# Designing a minibinder for a TfoX C-terminal domain protein

The target is a TfoX C-terminal domain-containing protein from Alphaproteobacteria. Its binding site combines helices and loops, with hydrophobic side chains among several basic ones.

Target sequence: MPSPVSTIRNLGPAMEAAFARVDINSAEELRDLGADAAYARLLENGQRPHFIGYYVIVMGLQGRPWNDCKGEEKKALRKRFDALKAAHMDVGLSELEKILDEIGVRR

The starting binder has 64 residues, forming two helices joined by a loop: MSEREEEALEEFIEAFEMFMDLFKEFLEDFLSNEEEDEADIELYMQILANMFQQMMEEFLEFLQ

In silico complex, binder last:
Amino acid sequence: MPSPVSTIRNLGPAMEAAFARVDINSAEELRDLGADAAYARLLENGQRPHFIGYYVIVMGLQGRPWNDCKGEEKKALRKRFDALKAAHMDVGLSELEKILDEIGVRR
Amino acid sequence: MSEREEEALEEFIEAFEMFMDLFKEFLEDFLSNEEEDEADIELYMQILANMFQQMMEEFLEFLQ
Repeated sequence: MPSPVSTIRNLGPAMEAAFARVDINSAEELRDLGADAAYARLLENGQRPHFIGYYVIVMGLQGRPWNDCKGEEKKALRKRFDALKAAHMDVGLSELEKILDEIGVRR
Repeated sequence: MSEREEEALEEFIEAFEMFMDLFKEFLEDFLSNEEEDEADIELYMQILANMFQQMMEEFLEFLQ
């Protein structure tokens, strides 16, 4: 039997429901995707980007309590979160740039 | 206060400071963004409550 998402450390019923809306219905599926891909799906589905949401997913998938992440590690997670947030906001521009490349407009 | 109790309190205070930093960062983002909906609010309130609960459980375990 697949394990519920809420069996992952730091993750509860509300996060489980959020992942269910994007067809991530088991801890195994979430672990296979990894934190960055899973969080990106939540953003694509309309969840507002907040660092704390990304943070608990990353720590949970590592099997670590949320308060283990300190100093430079937390800063690195913030940078990863900011990159995901920026990529989500720029998806429309990225698709336009791809089209311009295809019709021979360089740069 | 016993040595064990002092250690437990120090760990709790450190965790509480980390919690408050994360909570402050969340509130700053939340207050600057007027596009939040009720489902997202419920999610983040649960996340924050779970984090605080885990911190309290760790504190009580240190005392035992």

All structures and binding outcomes here are computed, not measured. Each mutant is made from the running best and compared with it.

## 1. Position 33

Q: What follows from changing asparagine 33 to aspartate in the binder's loop?

A: The substitution is predicted to be tolerated, and the starting design remains the running best. Asn33 only grazes the target's Arg48, whereas Asp33 forms a salt bridge with it. Binder Gln54 meanwhile loses contact with target Trp66, which may offset the gain.

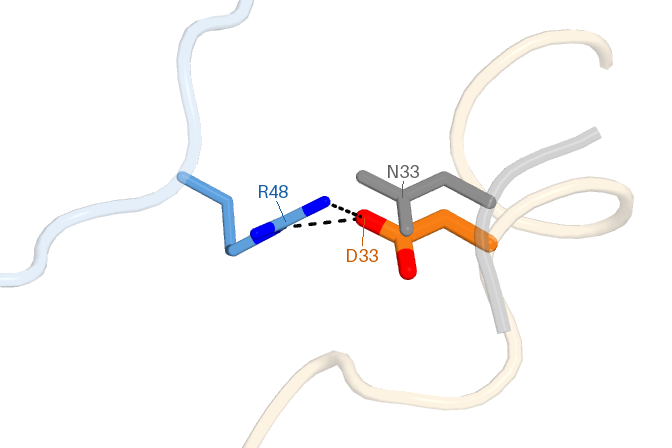
Asparagine 33 to aspartate beside target Arg48, with the old side chain gray, the new one orange and target residues blue. Only one of the repeated predictions is pictured each time, with dashes for its possible hydrogen bonds; some don't hold up in repeat predictions, and the text doesn't count them.

## 2. Position 36

Q: How does changing glutamate 36 to alanine, also in the loop, affect the complex?

A: Computed binding holds steady, and the mutant is not kept. Glu36 lies against the target's Arg48 and hydrogen-bonds to its His50, while alanine hardly reaches Arg48. Binder Asp29 takes over the bond to His50, perhaps making the glutamate dispensable.

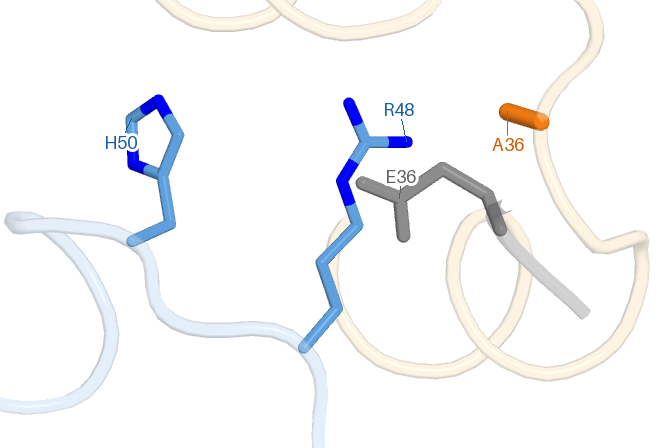
Glutamate 36 to alanine, with target Arg48 and His50.

## 3. Position 35

Q: What about shortening the loop's glutamate 35 to aspartate?

A: This is predicted to be tolerated, leaving the running best unchanged. Glu35 only brushes target Arg48 here. Asp35 keeps the negative charge and adds a backbone hydrogen bond with Arg48, to no evident benefit.

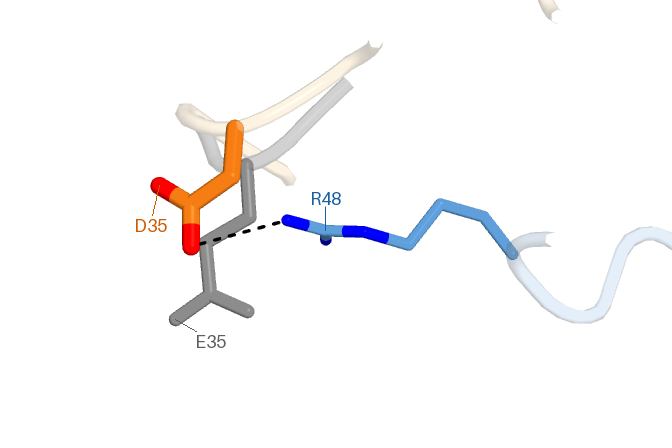
Glutamate 35 to aspartate, with target Arg48.

## 4. Position 36

Q: What happens on changing glutamate 36 to phenylalanine?

A: Computed binding goes up, and this mutant becomes the running best. Phe36 gives up the hydrogen bond to target His50 but still rests against Arg48. Binder Asp29 bonds to His50, and binder Ala15 meets target Asn67. Both contacts also appear with alanine at 36, so the likelier source of the gain is the ring, which suits arginine's flat, charged end.

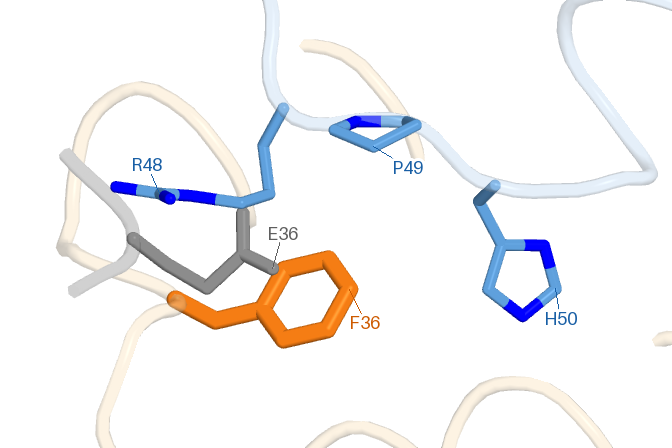
Glutamate 36 to phenylalanine, with target Arg48, Pro49 and His50.

## 5. Position 35

Q: How does the binder respond to changing glutamate 35 to proline?

A: The substitution is predicted to diminish binding and is dropped. With Phe36 in place, Glu35 engages target Arg48 through packing, a salt bridge and a backbone hydrogen bond. Proline makes no lasting target contact. Losing the charge and constraining the loop could both contribute.

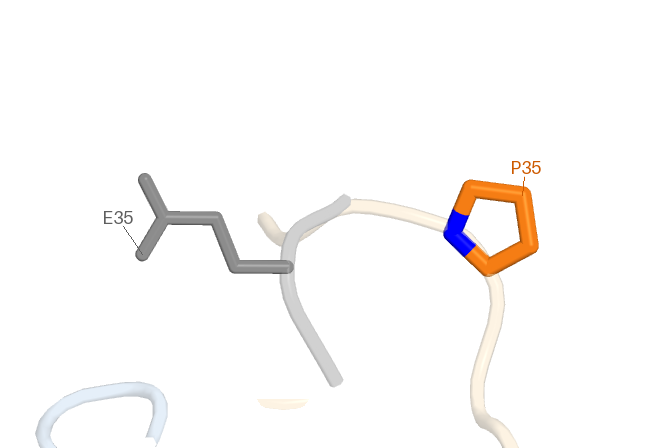
Glutamate 35 to proline, with the old binder laid onto the new pose and no target residue close enough to draw.

## 6. Positions 14 and 40

Q: What is the effect of glutamate 14 to aspartate in helix 1, together with aspartate 40 to arginine in helix 2?

A: The pair is predicted to be severely damaging and is discarded. In the running best, Glu14 forms a salt bridge with target Lys70, and Asp40 sits against target Arg48. The mutant cannot be placed reliably on the target. Arg40 may repel Arg48, and the shorter Asp14 may miss Lys70, but their effects cannot be separated.

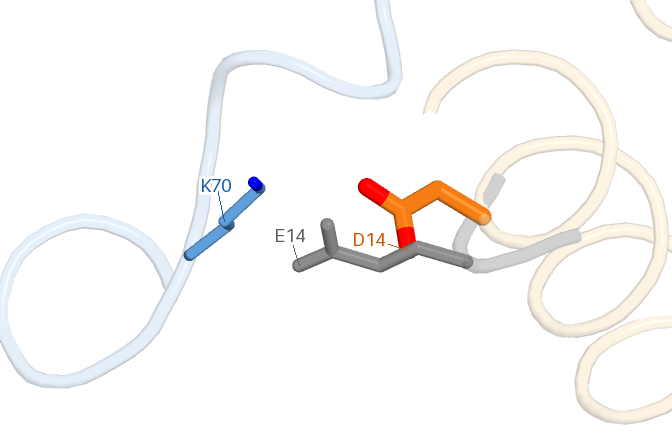
Glutamate 14 to aspartate near target Lys70, with the mutant laid onto the earlier design's pose.

## 7. Positions 33 and 54

Q: What comes of pairing asparagine 33 to aspartate with glutamine 54 to valine in helix 2?

A: Together they are predicted to stabilize the complex, and both are carried forward. Asp33 adds a salt bridge to target Arg48. Gln54 only skims the target's Arg9 and Asn10, whereas Val54 nestles against its Pro65 and Trp66, a good match for a nonpolar side chain. Asp33 alone is neutral in mutant 1, which hints at valine, but that comparison lacks Phe36 and cannot settle the credit.

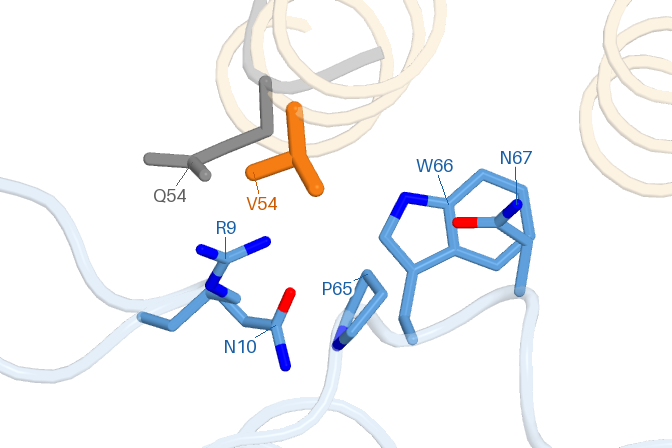
Glutamine 54 to valine, with target Arg9, Asn10, Pro65, Trp66 and Asn67.

## 8. Positions 22 and 43

Q: How does the binder fare with leucine 22 to aspartate in helix 1 and leucine 43 to phenylalanine in helix 2?

A: The combination is predicted to boost binding and becomes the running best. Leu22 contacts the target's Phe51, Ile52, Tyr55 and Trp66. Asp22 keeps Ile52 and Tyr55, hydrogen-bonds to Tyr55 and forms a salt bridge with target Lys74, partners that plausibly compensate for placing a charge beside hydrophobic residues.

Leu43 touches target Ala14 and Gln47, and the larger Phe43 also covers Met15 and Ala18. Target Arg48 trades its salt bridge with binder Asp33 for one with Asp40. Neither substitution is tested alone.

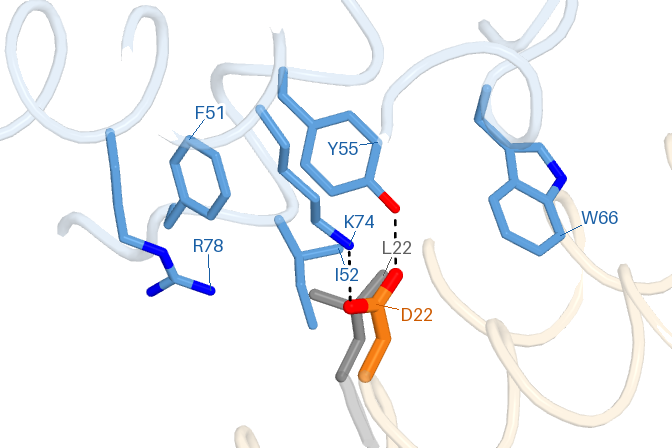
Leucine 22 to aspartate, with target Phe51, Ile52, Tyr55, Trp66, Lys74 and Arg78.

## 9. Position 35

Q: What does changing glutamate 35 to glycine do?

A: Computed binding goes down sharply, so Glu35 stays. The glutamate holds target Arg48 by a salt bridge and a backbone hydrogen bond, while the mutant has no dependable modelled position. Since aspartate is tolerated earlier and proline is not, the negative charge probably matters. Glycine may also loosen the loop.

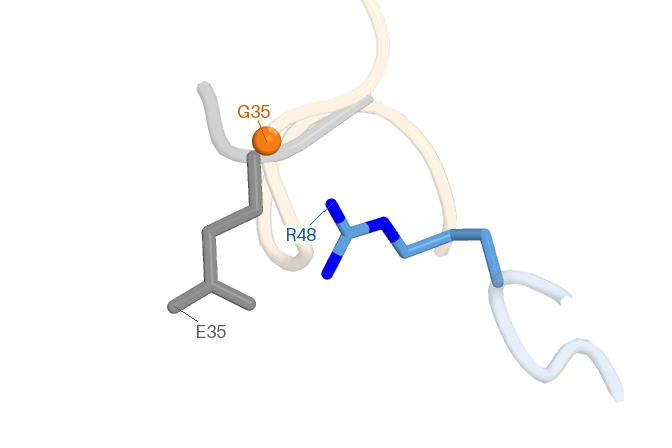
Glutamate 35 to glycine near target Arg48, with the mutant laid onto the earlier design's pose.

## 10. Positions 53 and 55

Q: What results from glutamine 53 to lysine and methionine 55 to alanine, both in helix 2?

A: The pair is predicted to be tolerated but is not adopted. Neither residue at 53 consistently meets the target. Met55 leans on target Trp66, which alanine scarcely reaches. Other binder residues also cover that ring, possibly making Met55 expendable.

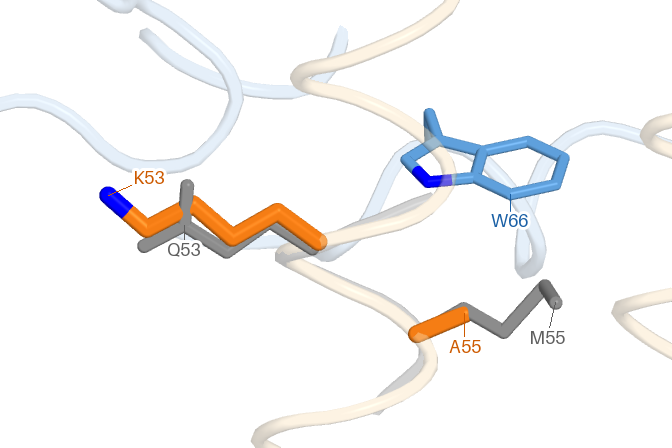
Methionine 55 to alanine and glutamine 53 to lysine, with target Trp66.

## 11. Positions 29 and 58

Q: What happens with aspartate 29 to alanine in helix 1 and glutamate 58 to aspartate in helix 2?

A: Computed binding is essentially unchanged, and the running best stands. Ala29 loses the hydrogen bond and most of the contact with target His50. Asp58 preserves the salt bridge to target Arg9 but no longer touches Pro65. The lost contacts appear to be secondary.

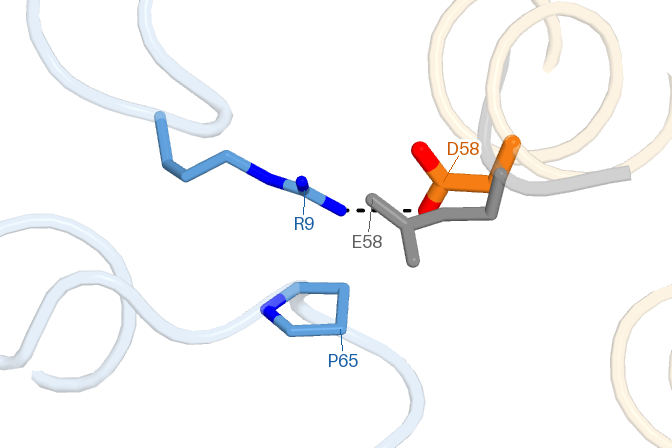
Glutamate 58 to aspartate, with target Arg9 and Pro65.

## 12. Position 51

Q: What is the outcome of changing methionine 51 to isoleucine in helix 2?

A: This is predicted to destabilize the complex, so methionine is retained. Met51 fits among the target's Ile52, Val56 and Trp66, with a backbone hydrogen bond to Trp66. Isoleucine keeps only the Trp66 contacts. Though also hydrophobic, its shorter, branched side chain apparently cannot span this patch.

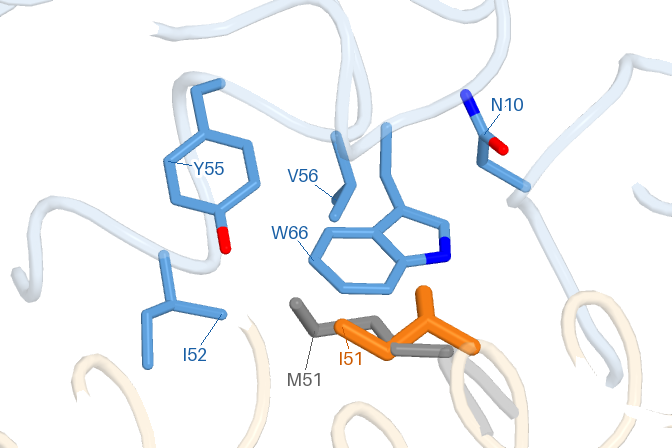
Methionine 51 to isoleucine, with target Asn10, Ile52, Tyr55, Val56 and Trp66.

## 13. Positions 15 and 51

Q: How do alanine 15 to phenylalanine in helix 1 and methionine 51 to glycine act together?

A: They are predicted to diminish binding greatly, and neither is kept. Phe15 touches target Asn67, as alanine does. Gly51 loses target Ile52 and Val56 and only grazes Trp66, which also loses contact with binder Met18 and Val54. Mutant 12 makes the missing methionine a likely cause, and glycine can weaken helices, but Phe15 may contribute.

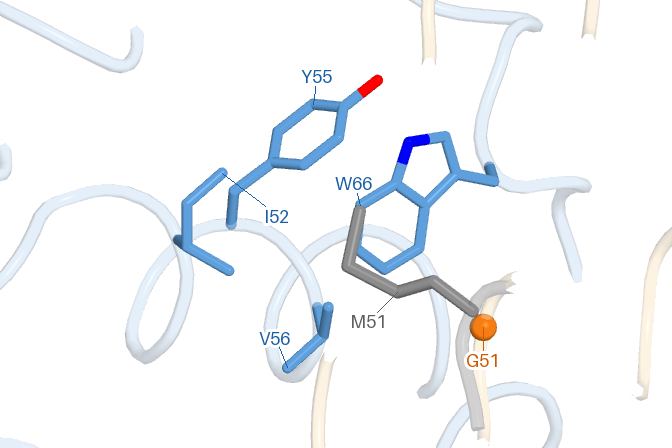
Methionine 51 to glycine, with target Ile52, Tyr55, Val56 and Trp66.

## 14. Positions 14 and 35

Q: What follows from glutamate 14 to serine combined with glutamate 35 to glycine?

A: The mutant is predicted to be highly damaging and is set aside. It removes the acids that pair with target Lys70 and Arg48, and no trustworthy arrangement of the complex emerges. Gly35 alone has a similar effect, so the role of Ser14 remains unknown.

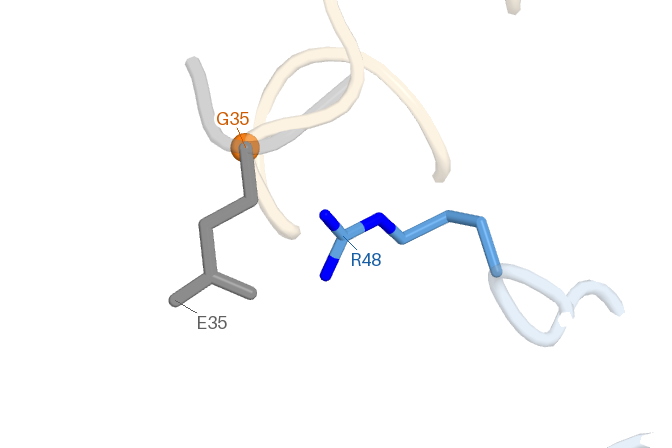
Glutamate 35 to glycine near target Arg48, with the mutant overlaid on the earlier design's pose.

## 15. Positions 26 and 40

Q: What about phenylalanine 26 to glutamine in helix 1, with aspartate 40 to asparagine?

A: Computed binding goes down, and the running best is unchanged. Phe26 rests on target His50; Gln26 does too, adding a hydrogen bond to it and a contact with Ile52. Asn40 still touches target Arg48 but cannot form the salt bridge. Binder Glu35 and Phe36 also lose contacts with Arg48, although Asp33 regains its bridge. A weaker hold on Arg48 is plausible, but either substitution could be responsible.

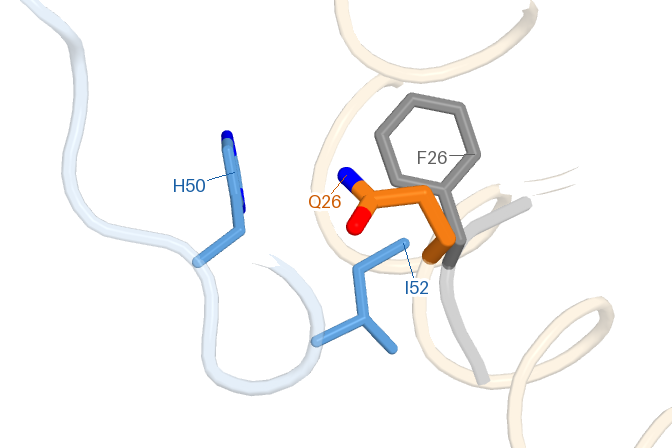
Phenylalanine 26 to glutamine, with target His50 and Ile52.

## 16. Position 30

Q: How does changing phenylalanine 30 to valine in helix 1 affect binding?

A: It is predicted to be tolerated and is not carried forward. Neither side chain makes sustained contact with the target, which fits the neutral result.

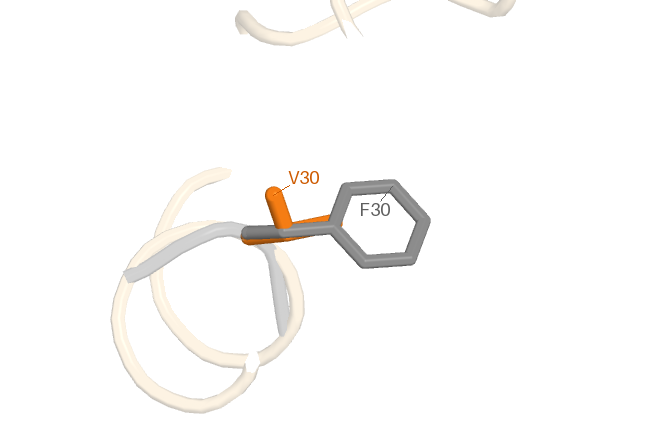
Phenylalanine 30 to valine, with no target residue close enough to draw.

## The overall best and what the target wants

Mutant 8 is the overall best, carrying Asp22, Asp33, Phe36, Phe43 and Val54. Its interface is modelled with confidence, and it is predicted to bind far better than the starting design.

Final sequence: MSEREEEALEEFIEAFEMFMDDFKEFLEDFLSDEEFDEADIEFYMQILANMFQVMMEEFLEFLQ

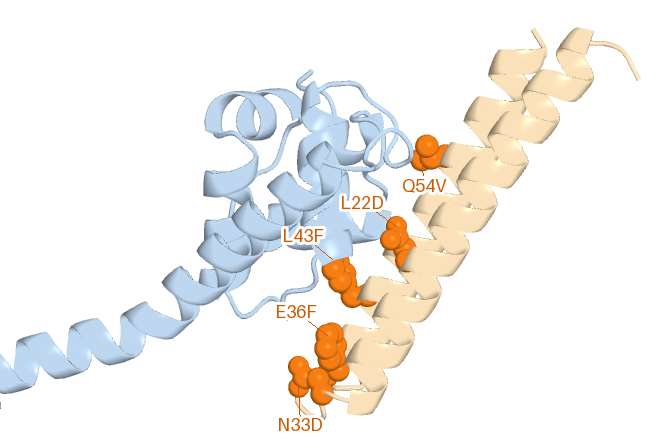
The final complex, with the target pale blue, the binder pale orange and side chains that differ from the start as orange spheres.

The predictions favor surrounding target Arg48 with acids at binder positions 35 and probably 40, plus an aromatic ring at 36. They also favor a long, flexible hydrophobic side chain at 51, spanning target Ile52, Val56 and Trp66. Val54 against target Trp66, Phe43 over Ala14, Met15 and Ala18, and Asp22 beside Tyr55 and Lys74 all belong to favored pairs of substitutions, so their individual worth is uncertain. Binder acids at 14, 25 and 58 complete the modelled interface by pairing with target Lys70, Arg78 and Arg9.

Positions 29, 30, 53 and 55 appear forgiving. The predictions argue against glycine or proline at 35 and a shorter side chain at 51, and more tentatively against removing or reversing the negative charge at 40.